The binder covers a mostly helical surface of a CDC27 family protein from Campylobacter fetus, where aromatic and aliphatic side chains lie alongside several acidic ones.

The target sequence: MIIKYAILLAEEFYKQNDYENAIKWAFTINSIDENEVKGWVIFAKAKYKIGKKEDALTVLNALQEKNISASIEELIEQIKKETL

The starting nanobody: QVQLVESGGGLVQAGGSLKVSCAASGRTFSVYNMAWFRQAPGKEREFVSGIDFLLNTKYADSVKGRFTISRDNTKNTVSLQMDSLKPEDTAVYYCAAVLVLSIRIDIEEKYDYWGQGTQVTVSS

Numbering runs sequentially along each chain, without an antibody scheme. At the start, the binder's CDR1 lies against the target's F43, E54, D55 and V59, CDR2 against I23, F27 and F43, and CDR3 around W40. All structures and binding effects here are computed estimates, untested by experiment. Each round alters the best design so far, the reference.

## Round 1: F53Y and L101S

The F53Y, L101S form is predicted to perform far worse than the reference. In the reference, CDR2's F53 rests on the target's I23, F27 and F43, and CDR3's L101 on W40 and A62. The variant cannot be placed reliably. Both swaps bring hydroxyls to nonpolar contacts, and either could be costly.

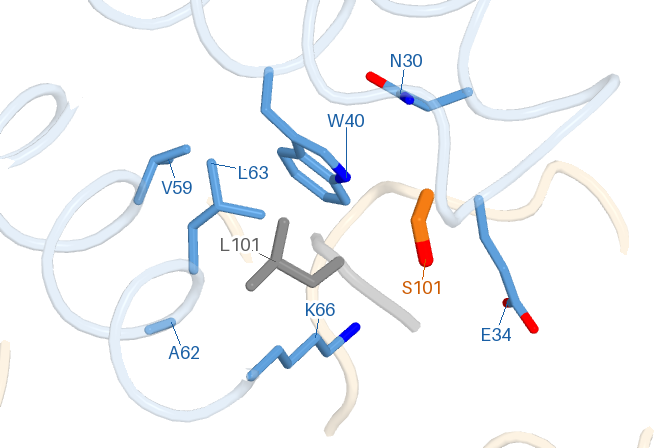
L101S, old side chain gray and new orange, with target residues including W40 and A62 in blue. Throughout, dashed lines are the polar contacts of just the one model drawn; only those that persist from model to model count as bonds in the text.

## Round 2: L101F and I103P

CDR3 takes L101F and I103P, and the predicted grip stays about the same. F101 meets the target's N30, W40, F43 and V59, while P103 trades isoleucine's F27, N30 and W40 contacts for E34, keeping S31. Gains may offset losses, and the reference stands.

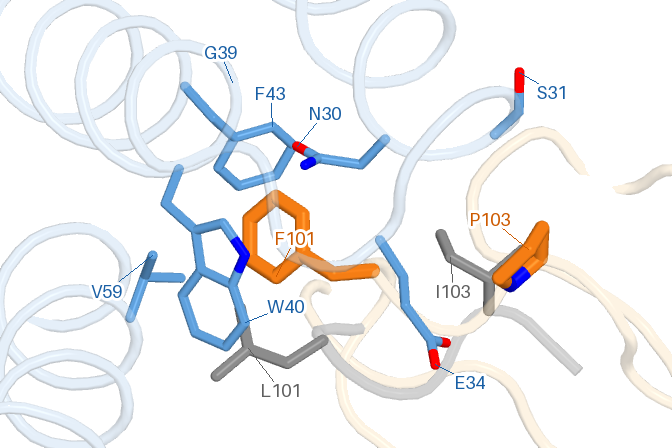
L101F and I103P near the target's S31, E34, W40 and F43.

## Round 3: T28Y

For T28Y, predicted binding is far lower. CDR1's T28 sits against the target's E54, and with tyrosine no dependable arrangement emerges. The ring may be too bulky here.

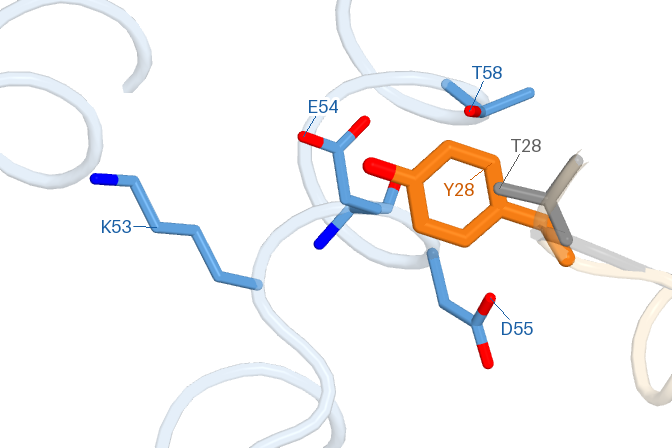
T28Y, laid onto the earlier pose, near the target's E54, D55 and T58.

## Round 4: R27S and L101P

The R27S, L101P variant performs worse in the model. CDR1's R27 only grazes the target's E54 and D55, and serine finds no lasting partner. P101 keeps the target's W40 but trades A62 for F27 and N30, while the binder's L54, V100 and I103 lose contacts. Proline may be reshaping CDR3.

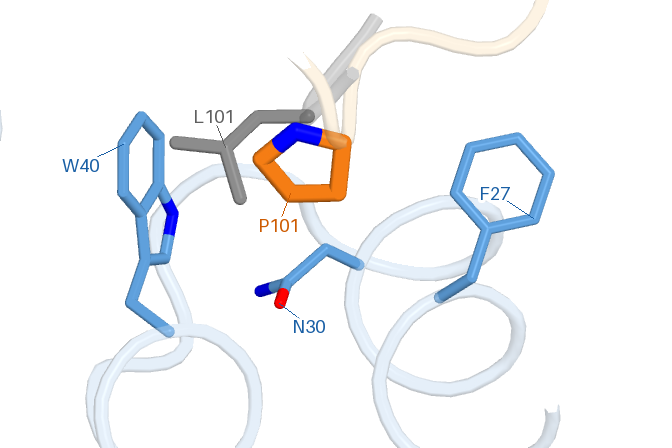
L101P by the target's F27, N30 and W40, with the old binder laid onto the new pose.

## Round 5: V31T and D52S

With V31T and D52S, modeled binding drops. CDR1's V31 nestles against the target's F43, D55 and V59, whereas threonine, similar in shape but polar, meets only T58. That suggests a hydrophobic preference, although D52S in CDR2 also removes a glancing contact with the target's F27.

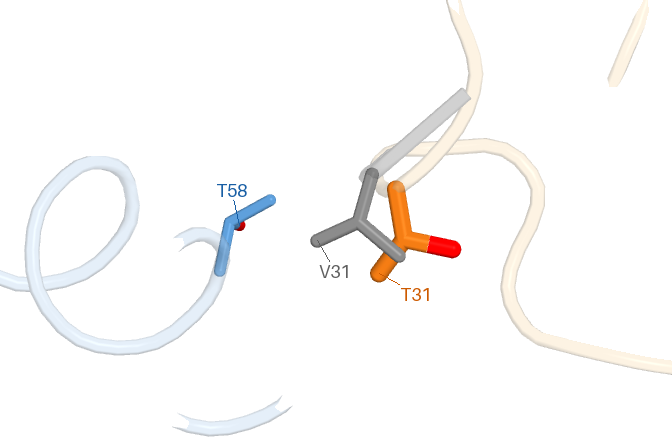
V31T by the target's T58, with the old binder superposed on the new pose.

## Round 6: L99F

The L99F form is expected to bind less well than the reference. CDR3's L99 skims the target's T58 and A62. Phenylalanine settles against A62 and K66, but the binder's V31 leaves the target's F43 and V59, and its L54 leaves F27. The local gain seems to cost packing elsewhere.

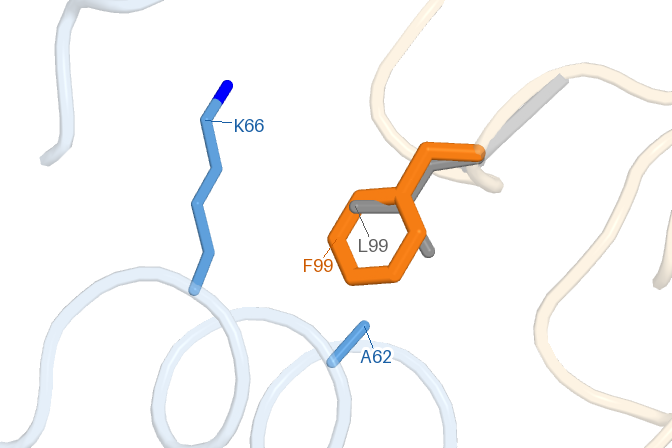
L99F by the target's A62 and K66, with the old binder laid onto the new pose.

## Round 7: L54T and L101F

The binder takes L54T and L101F, and its computed grip loosens. F101 adds the target's V59 and L63 to W40 and A62. In CDR2, however, T54 loses leucine's hold on the target's F27, and neighboring F53 leaves I23. The shorter, polar threonine is the likelier liability.

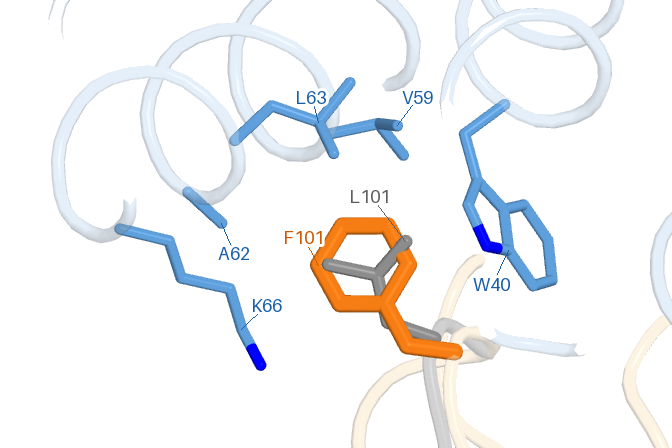
L101F among the target's W40, V59, A62 and L63.

## Round 8: L54M and K110R

For L54M with K110R, predicted binding is higher, and both swaps enter the reference. Flexible, nonpolar M54 retains the target's F27, though the binder's F53 loses I23. In CDR3, K110 has no stable partner, whereas arginine forms a salt bridge with the target's loop residue E34. That bridge plausibly helps, but the pairing prevents assigning credit.

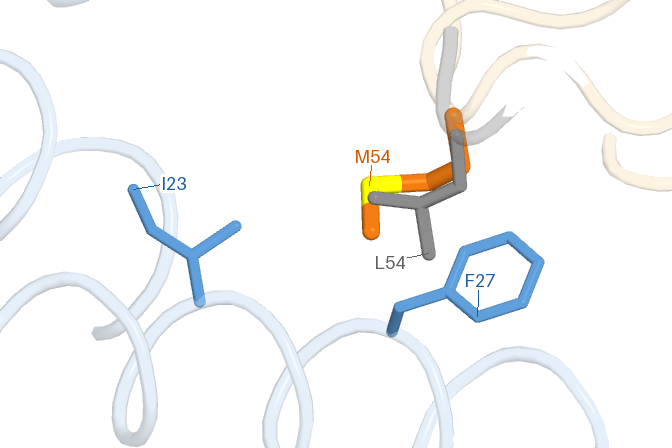
L54M beside the target's I23 and F27.

## Round 9: L99R and L101D

The L99R, L101D variant is predicted to perform far worse. R99 replaces leucine's faint contacts with a salt bridge to the target's D55 and a hydrogen bond to T58. But D101 abandons packing against the target's W40, A62 and L63, merely brushing A62 and E65. The binder shifts, and its R27 and T28 lose the target's E54. A carboxylate probably suits that hydrophobic patch poorly.

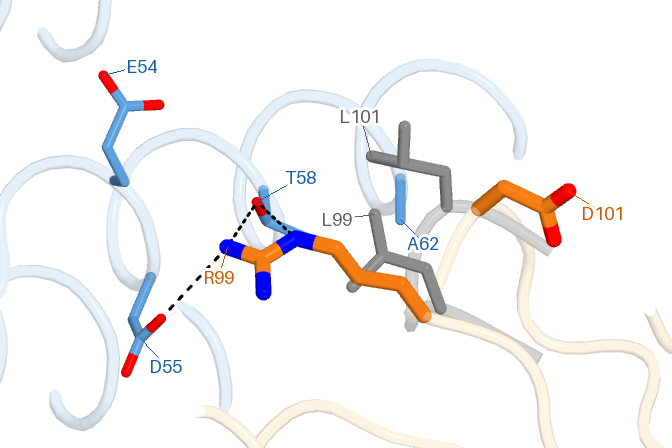
L99R and L101D near the target's D55, T58 and A62, with the old binder laid onto the new pose.

## Round 10: V100I and R104K

With V100I and R104K in CDR3, modeled binding rises, and both are carried forward. The reference's V100 touches the target's W40, while isoleucine, a carbon larger, also reaches F43 and V59. Either residue at 104 only grazes the target's E34, so fuller hydrophobic packing is the likelier, though unisolated, explanation.

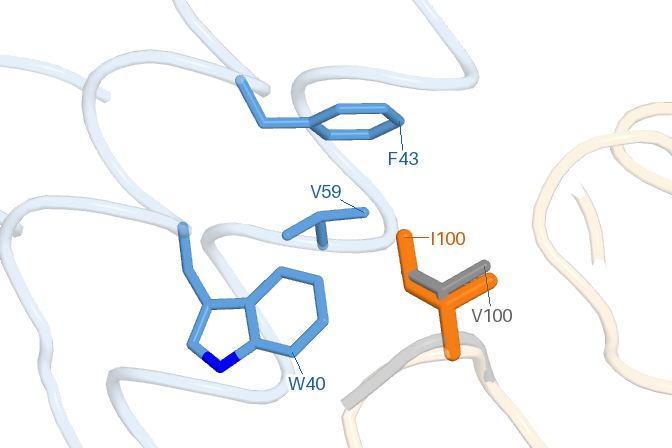
V100I with the target's W40, F43 and V59.

## Round 11: R27Y and M54Y

The R27Y, M54Y form falls behind the reference in predicted binding. R27's salt bridge to the target's E54 gives way to a faint contact with D55. M54 lies on the target's I23 and F27, whereas tyrosine meets K24 instead. Either the lost charge pair or the lost nonpolar packing could matter.

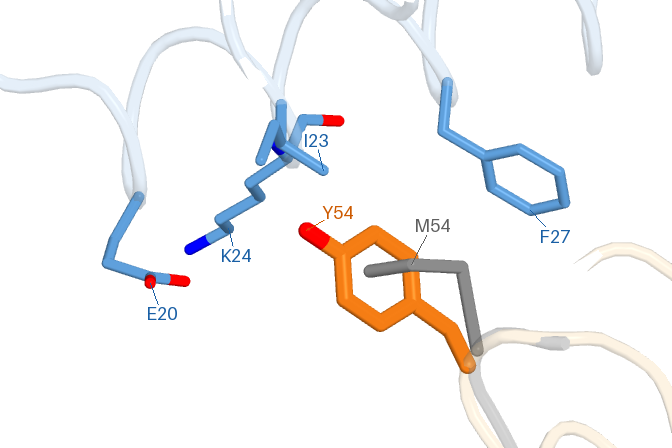
M54Y near the target's I23, K24 and F27.

## Round 12: S30P

CDR1 takes S30P, and the computed grip loosens sharply. Serine hydrogen-bonds to the target's D55, while the proline variant has no trustworthy placement. Proline lacks a donor and constrains the backbone, either of which could unseat the loop.

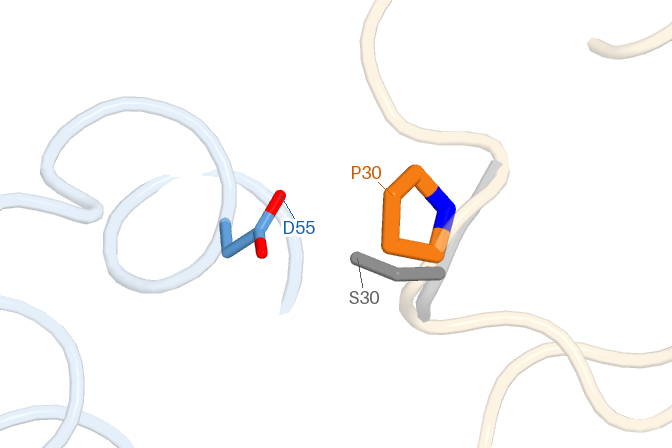
S30P beside the target's D55.

## Round 13: F53Q

For F53Q, predicted binding is lower. Glutamine still meets the target's F27 and F43, but the binder shifts. Despite new contacts elsewhere, its V31 loses the target's F43 and T58, and its I100 loses W40. A phenyl ring probably seats CDR2 against these aromatics better than a flexible amide.

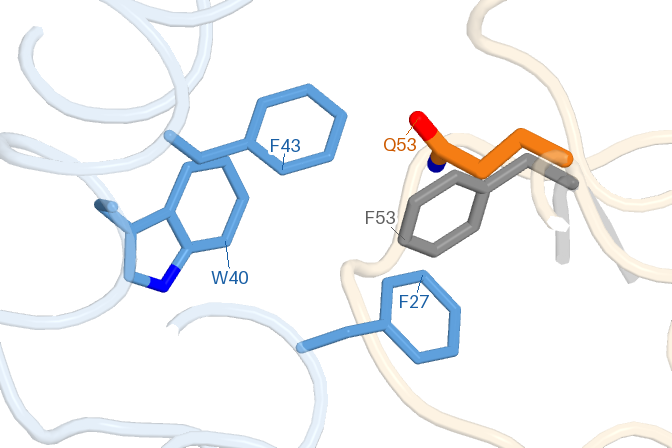
F53Q with the target's F27, W40 and F43.

## Round 14: S30V

The S30V variant performs far worse in the model. Valine cannot reproduce serine's hydrogen bond to the target's D55 and only brushes K47 and D55. Together with proline's result, this points to the hydrogen bond, or serine's small size, as important.

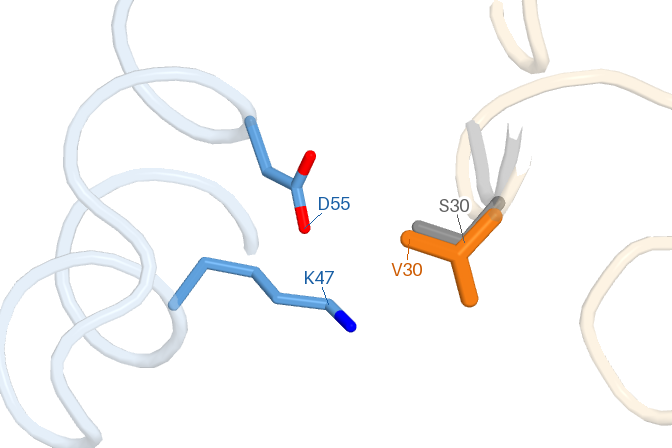
S30V near the target's K47 and D55.

## Round 15: L101F

With L101F alone, modeled binding rises, and the swap joins the reference. Both side chains contact the target's W40, V59, A62 and L63, so the broader ring presumably fills the same patch better. This suggests that partner swaps masked its benefit in rounds 2 and 7, although the reference has also changed since.

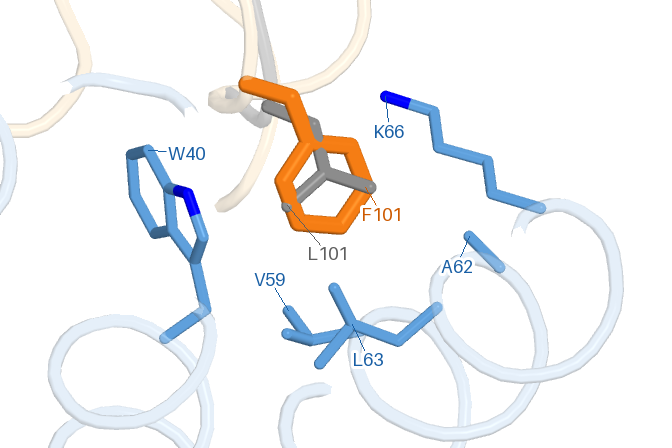
L101F against the target's W40, V59, A62 and L63.

## Round 16: T28I and I103F

The T28I, I103F form is predicted to bind far worse than the reference. T28 lies against the target's E54 and T58. I103 fits among the target's F27, N30, S31, E34 and W40, with a backbone hydrogen bond to E34. No reliable complex emerges for the variant, so lost polarity at 28 and crowding at 103 remain guesses.

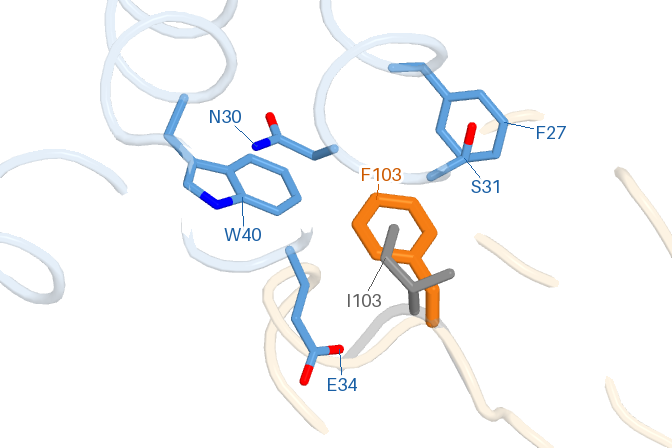
I103F among the target's F27, N30, S31, E34 and W40.

## What the target wants

The best design comes from round 15, carries L54M, V100I, L101F, R104K and K110R, and is predicted to bind far better than the start, with a confidently modeled interface.

Its sequence: QVQLVESGGGLVQAGGSLKVSCAASGRTFSVYNMAWFRQAPGKEREFVSGIDFMLNTKYADSVKGRFTISRDNTKNTVSLQMDSLKPEDTAVYYCAAVLIFSIKIDIEERYDYWGQGTQVTVSS

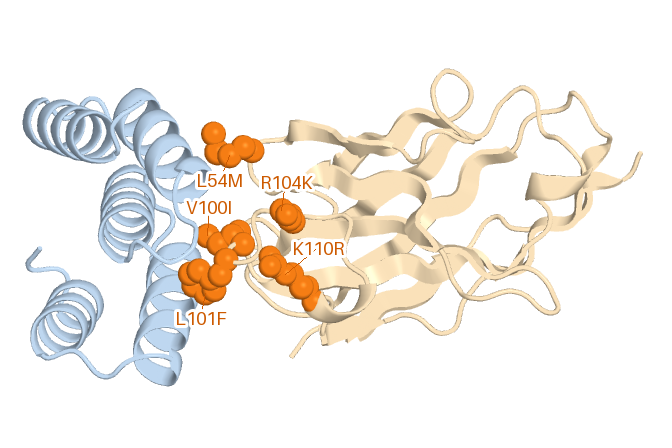
The final complex, target pale blue and binder pale orange, with side chains changed from the start as orange spheres.

The predictions favor hydrophobic coverage of the target's F27, W40, F43 and V59. The binder supplies it with aromatic rings at 53 and 101, branched aliphatics at 31, 100 and 103, and a flexible nonpolar chain at 54. Around that core, they favor small hydroxyl-bearing residues at 28 and 30, with S30 bonded to the target's D55, and arginines at 27 and 110 paired with the target's E54 and E34. Of the retained swaps, only L101F shows its predicted benefit in isolation.

The models disfavor proline or valine at 30, glutamine at 53, and aromatic bulk at 28 or 99. Paired swaps also caution against polar residues at 31, 54 and 101. A new contact is unlikely to pay if it pulls other loops off the hydrophobic core.